Reading a Binder Surface on a DUF3365 Protein

C148 closes a C-L-N-C-H stretch on the target, the kind of motif that in many proteins anchors heme. The target is a DUF3365 domain-containing protein from Rhodospirillales. Around C148 lie greasy residues (L144, I59, L42, L46), a basic pair (R83, R179) and a lysine-bearing helix (K32, K43).

Target sequence: MLKGVMTGLLFGCLAASPAMAQDMEALKGEAKNVMMKFGGALKGELKAGMEAGGPVNAIGVCNEKAPAIAAKVSGETGWTVRRTSHKLRNPASAPDALEQKVLQTFLDRIAKGEAAADLAFATVVEENGKKTFRFIKAIPTEELCLNCHGEKLNPEVVAKLDKVYPGDKARGFKPGEMRGVFTLSKPL

The binder is a 63-residue minibinder with three helices. The first lies along most of the site, while the second and third touch its edges.

Starting design: QENEPLSPEEMEELAELFEEFMVFMEGELSDEQLREFYRQYDEARKNPAYLNDFFKFFISLLD

The predicted pose of the binder on its target:
């Protein structure tokens, strides 16, 4: 009776009901809107910082205000946004268990020829009856990043990195490799 | 005001900003826009007199 009903549901393709599929697509759409909202706020700060004090000021102000922007976006949307990597510069950014698994999966897919820019992963995790939507997006290694993350670093850069980030592992990247991921979450 | 060369920390922060924009811009810089971005970046990195022009171009790509 109950066992036959559960088996029938599995074989009846009811595991991906239309309502459940709509929820996933809606949540992915929310994740993209949150990223665009965060990006728009950073763009505004970059422009304002450039106008107030030029390029170096723009960089500094943008990075100084990023936590406040993240908090505002979180308060408005209920989402969190952070980044992590399989090769860390800042150990405070260490990946959790899901992120470690997804990072490994993405590395394997890239090794098989997939472009890092095309890689995203979405799932719902449940712990103690609480559900959280997780969205994880690969960060391709851009050429600009190679000056601080590449194989051939300027000696002045190396000296500074060693001082600021003792134990830095975020080096030796090549173009097209995955730099890390952005990881977003929303309590459901 | 005279720009100074970007420090290693400033280069890292700029790289992180660019990564954020590349991922969060659901659009697409064309191959030509990316080539021009890197041409101007390399020029500005070597000669800070070009930093203002480079940043104006960078911001224009985000519109």

All structures and outcomes here are computed: a model's score for the predicted interface, not a laboratory test, sets each verdict. Whether any design really binds is unknown. Each design is compared with the parent sequence, which at first is the starting design.

1. On the binder's first helix, E13 touches the target's I59 and N63, L17 touches C62, and E20 touches L42 and F182. What do E13->L, L17->E and E20->D do together?
Result: The design ranks lower, and the parent sequence stays. L13 has no steady contact, E17 still meets C62, and D20 forms salt bridges with R83 and R179. Perhaps a charge at position 17 suits this greasy patch poorly, but the three mutations are not separated.

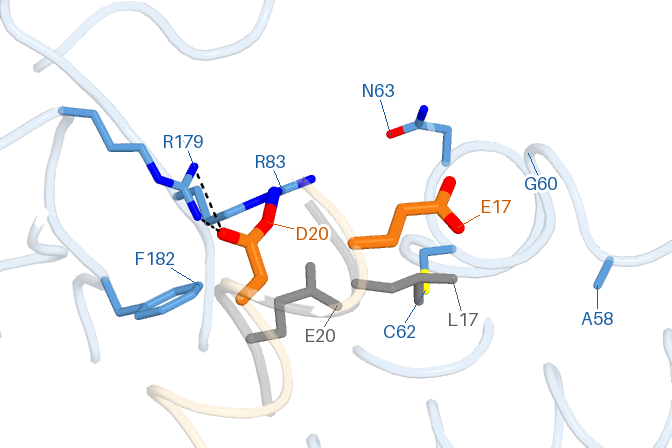
L17->E and E20->D near target residues C62, R83, R179 and F182; old side chains gray, new ones orange, target blue. Each close-up shows one of several predicted models, with close polar atoms joined by dashes; the text follows the consensus of the predictions, so the two can differ.

2. Y38, on the second helix, hydrogen-bonds to E142 and to the backbone of E143, and also touches L144. F55, on the third, rests on M50, P55, A58 and I59. How does the design fare with Y38->R and F55->L?
Result: It ranks far lower, so neither mutation is kept. The model does not settle on a binding arrangement, leaving no new contacts to interpret and no way to tell which change matters more.

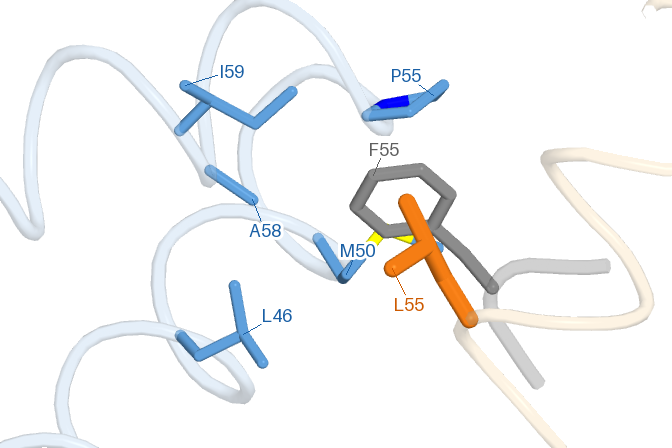
F55->L near target residues L46, M50, P55 and I59.

3. E12 forms a salt bridge with the target's R89, touches C148 and hydrogen-bonds to H149. Its neighbor E13 touches I59 and N63. Do E12->W and E13->T help or hurt?
Result: They are expected to hurt, by a large margin, and the parent sequence is unchanged. Again no reliable placement emerges. Losing the negative charge that faced R89 may contribute, though the mutations came as a pair.

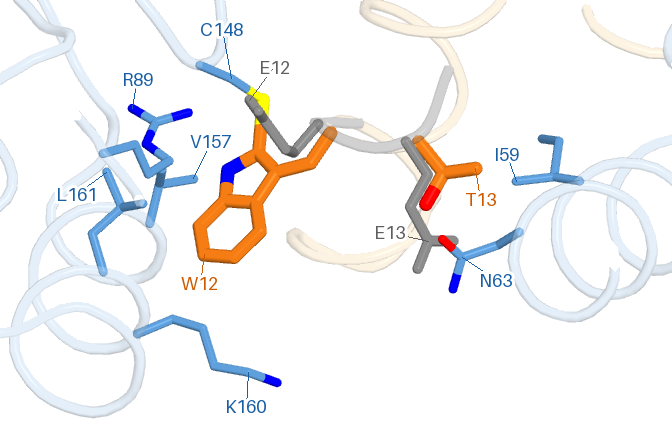
E12->W and E13->T near target residues R89, C148, I59 and N63.

4. A15 is a small side chain on the first helix, touching L144 and C145. What does a single mutation, A15->I, do?
Result: The design ranks higher, and I15 joins the parent sequence. I15 keeps both contacts and adds C148. The likely reason is size: a larger hydrophobic side chain covers more of this nonpolar surface.

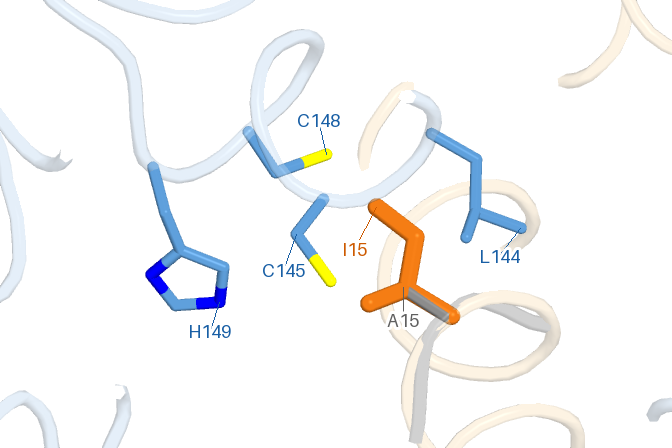
A15->I near target residues L144, C145 and C148.

5. In the new parent sequence, E20 bridges to R83 and touches L42 and F182, V23 touches K137 and F182, and P48 on the third helix has no steady contact. What follows from E20->D, V23->M and P48->R?
Result: The design outperforms its parent in silico, and all three mutations carry forward. D20 keeps the R83 salt bridge, M23 now touches M35, F38, V81 and F182, and R48 still touches nothing steadily. The longer M23 probably helps by covering more nonpolar surface, though the trio is not separated.

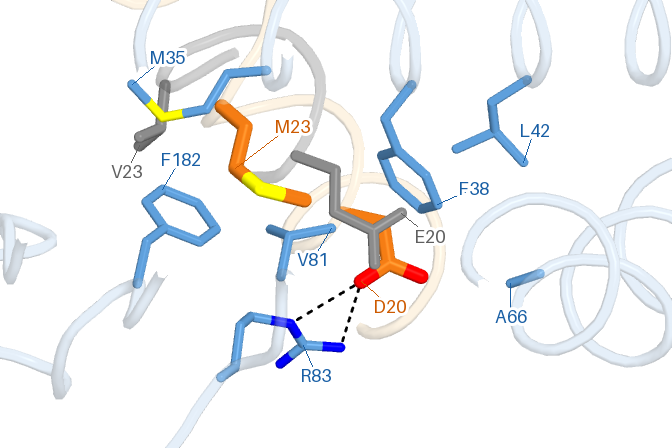
V23->M and E20->D near target residues M35, F38, R83 and F182.

6. M22 touches E142, C145 and F182; F24 touches M36 and G39; G27 touches nothing steadily. How does the first helix fare with M22->S, F24->V and G27->F?
Result: This design ranks higher, and all three mutations are kept. S22 makes only marginal contact with I139 and F182, V24 holds both of its parent's contacts, and F27 gains K32 and M36. The new aromatic surface at position 27 is a plausible source of the gain, but no single mutation can claim it.

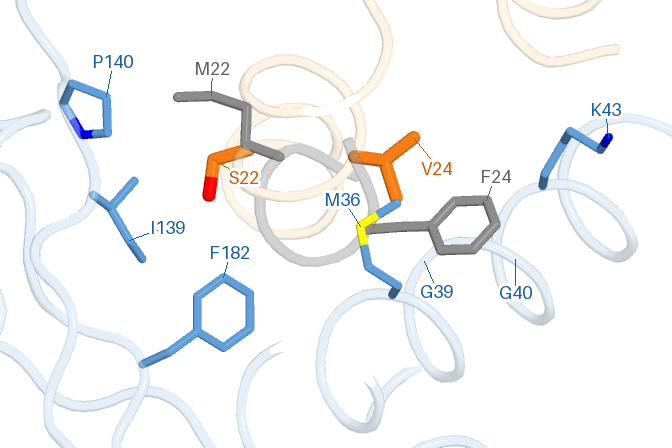
F24->V and M22->S near target residues M36, G39, I139 and F182.

7. E13 now meets the target through a hydrogen bond from its own backbone to N63, and N52 on the third helix touches P55. Do E13->M and N52->E change the ranking?
Result: They are expected to help, and M13 and E52 enter the parent sequence. Yet M13 keeps the same backbone bond and E52 the same P55 contact, so the contacts do not explain the gain.

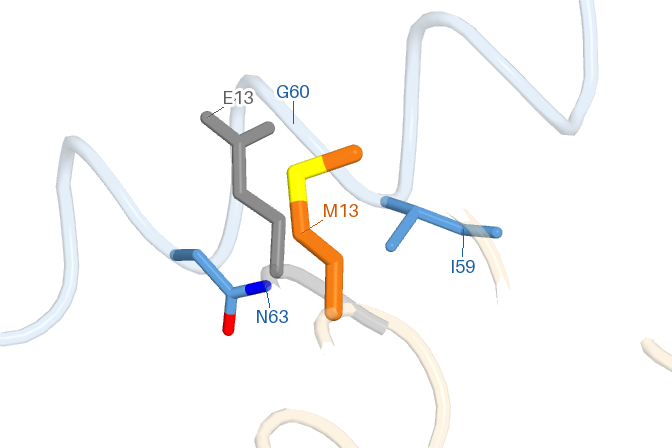
E13->M near target residues I59, G60 and N63.

8. E12 now only grazes R89, F21 touches L42, K43 and L46, and K56 grazes M50. What becomes of a design with E12->P, F21->E and K56->R?
Result: It ranks far lower, and the parent sequence stands. The model finds no dependable arrangement. Proline interrupts the hydrogen bonding of a helix, so P12 is one suspect, but the other two mutations cannot be cleared.

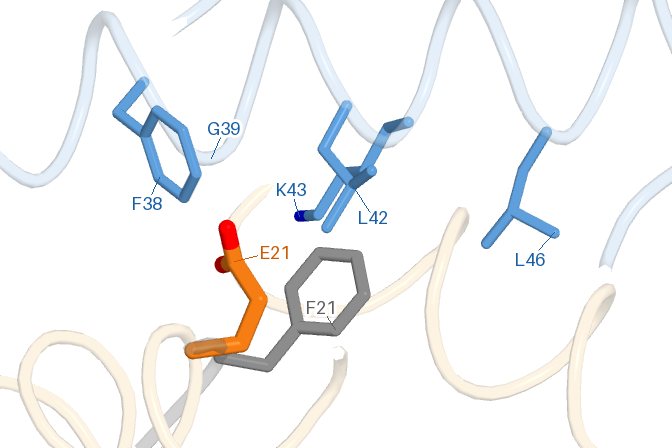
F21->E near target residues L42, K43 and L46.

9. F58, on the third helix, makes only slight contact with L46. Does F58->Q, made alone, matter?
Result: It does: the design ranks lower and is set aside. Q58 grazes L46 just as F58 did, but the whole pose shifts, and M23 loses K137 while F27 loses M36. The direct contact does not explain the drop; the shift may.

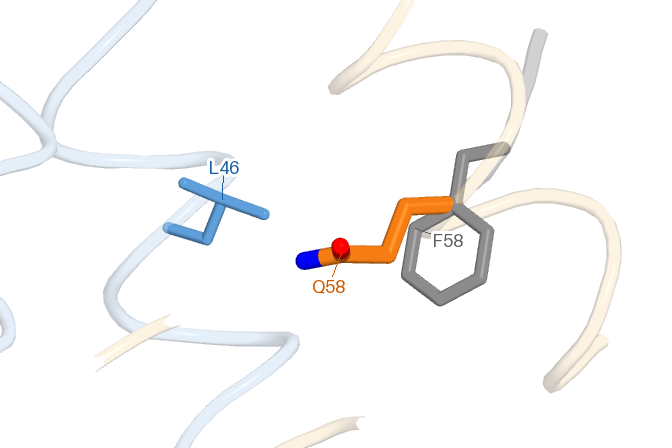
F58->Q near target residue L46.

10. I15 touches L144 and C148, F18 touches L144, and F55 touches L46, M50, P55 and I59. What do I15->Q, F18->Y and F55->L do together?
Result: The design underperforms by a wide margin in silico, and nothing is carried forward. Y18 and L55 keep their contacts, but Q15 loses L144 and the pose shifts. A polar side chain at position 15 probably suits the greasy L144 less well, though the mutations are combined.

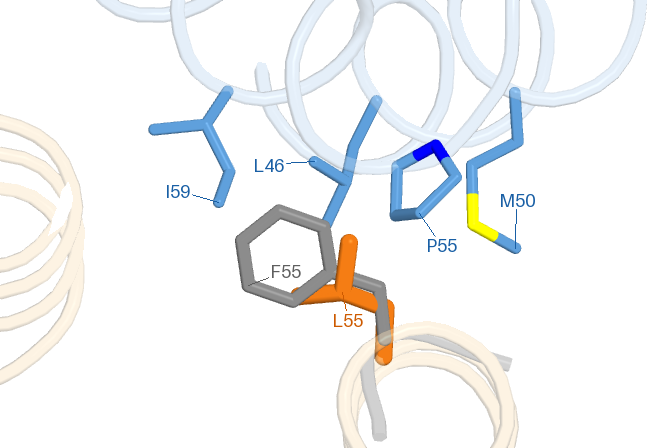
F55->L near target residues L46, M50, P55 and I59.

11. F21 touches L42, K43 and L46; Y38 touches E143 and L144; I59 touches K43, L46 and K47. Where does the design land with F21->L, Y38->R and I59->M?
Result: Far lower than the parent sequence, which remains in place. R38 gains a salt bridge with E142 and M59 keeps its contacts, but L21 gives up K43 and L46 for G39. The smaller, non-aromatic side chain at 21 may be part of the cost.

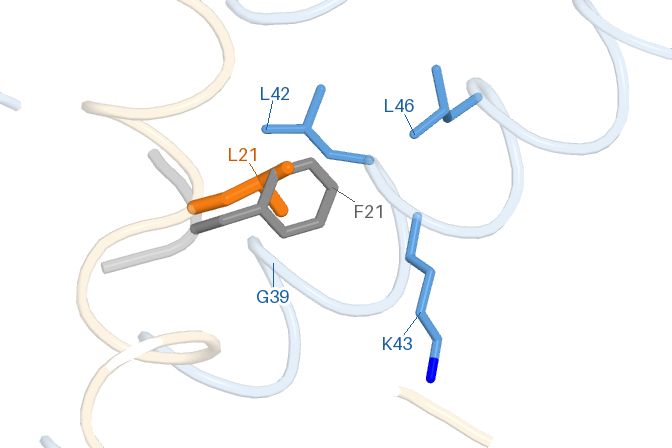
F21->L near target residues G39, L42, K43 and L46.

12. F55 and I59 sit one helical turn apart on the third helix, both touching L46. What if F55->L and I59->M are made without other mutations?
Result: The design ranks lower, and the parent sequence holds. L55 loses L46, while M59 adds M50 and a backbone hydrogen bond to K43. With contacts both lost and gained, the cause stays unclear.

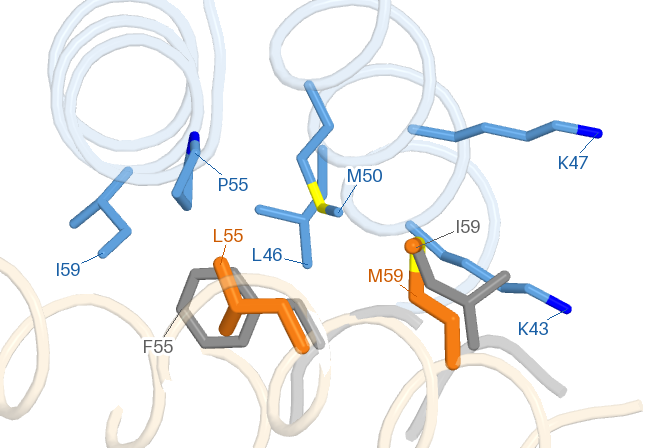
I59->M and F55->L near target residues K43, L46, M50 and P55.

13. M13 offers its backbone bond to N63, F18 touches L144, and F27 touches K32 and M36. How does the design respond to M13->V, F18->Y and F27->Q?
Result: It ranks far lower, and all three mutations are dropped. V13 touches I59 and N63, and Y18 adds E142, but Q27 has no steady contact. Losing the aromatic surface at 27 is a reasonable suspect, not a proven one.

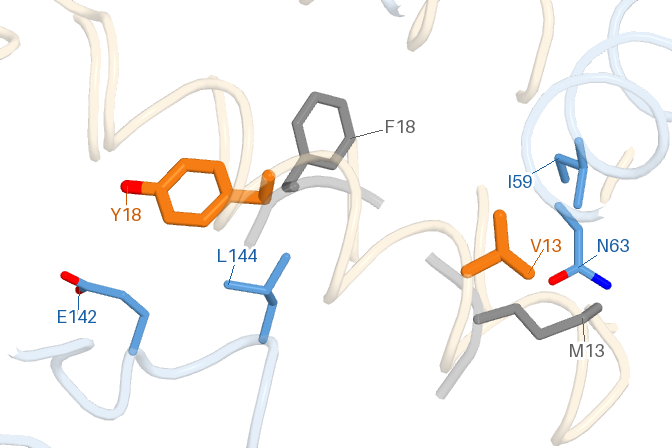
M13->V and F18->Y near target residues I59, N63, E142 and L144.

14. F18 meets L144 with a purely hydrophobic ring. What does F18->Y do by itself?
Result: It is expected to hurt, and F18 stays. Y18 keeps L144 and even adds E142 and C145, so more contacts do not mean a better rank. The added polar hydroxyl may sit less comfortably on this greasy spot.

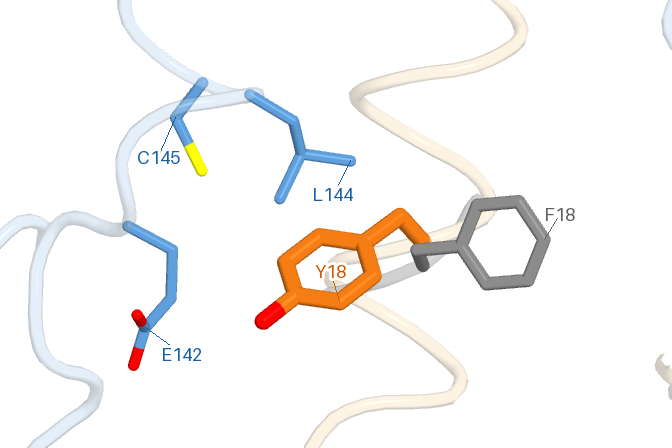
F18->Y near target residues E142, L144 and C145.

15. Y38 touches E143 and L144, Y41 touches L144, and F55 rests on L46, M50, P55 and I59. Do Y38->R, Y41->R and F55->L move the ranking?
Result: The design ranks about level with the parent sequence, which is retained. R41 forms a salt bridge with E142, R38 only grazes that residue, and L55 loses L46. The new charge pairing may offset the lost aromatic contacts.

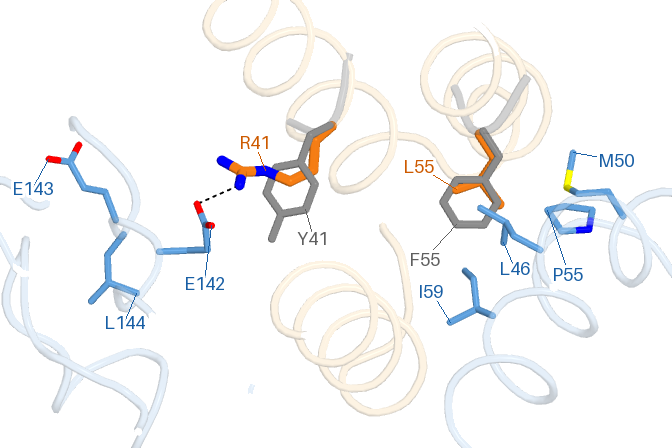
F55->L and Y41->R near target residues L46, P55, E142 and L144.

The best design overall is therefore the parent sequence set in the seventh trial, which ranks far higher than the starting design.

Final design: QENEPLSPEEMEMLIELFEDFSMVMEFELSDEQLREFYRQYDEARKNRAYLEDFFKFFISLLD

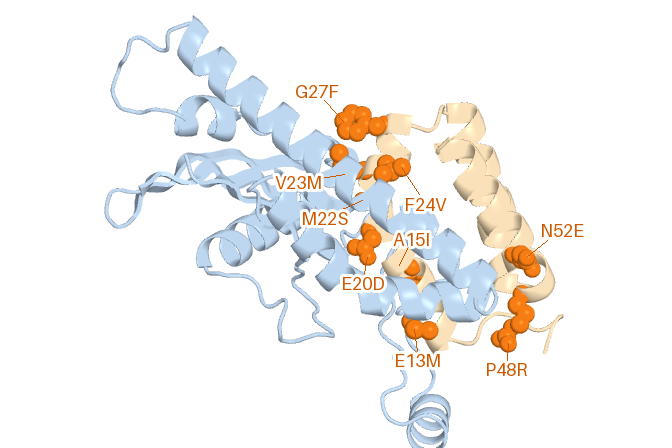
The whole final complex, target pale blue and binder pale orange, with side chains that differ from the start as orange spheres.

What does this target want from a binder? The predictions favor a first helix that is hydrophobic where it meets the greasy surface and acidic where it meets the arginines. The clearest lessons come from single mutations: isoleucine over alanine at 15, phenylalanine over tyrosine at 18, and phenylalanine over glutamine at 58. Leucine at 17 and phenylalanine at 21 also look worth keeping, since their replacements appeared only in lower-ranked designs, always with other mutations. Methionine at 23 and phenylalanine at 27 arrived in improved groups, so their support is shared.

For charge, E19 and D20 pair with R83, and D63 pairs with K43. Keeping E12 seems prudent, as both replacements fell in far weaker designs. On the third helix, I59 is favored over methionine only in combination, and F55->L gives mixed results. Positions 38 and 41 may accept arginine near E142, depending on the rest of the design. What the predictions advise against is polarity facing L144 from the first helix, and proline within that helix, though the proline evidence is confounded.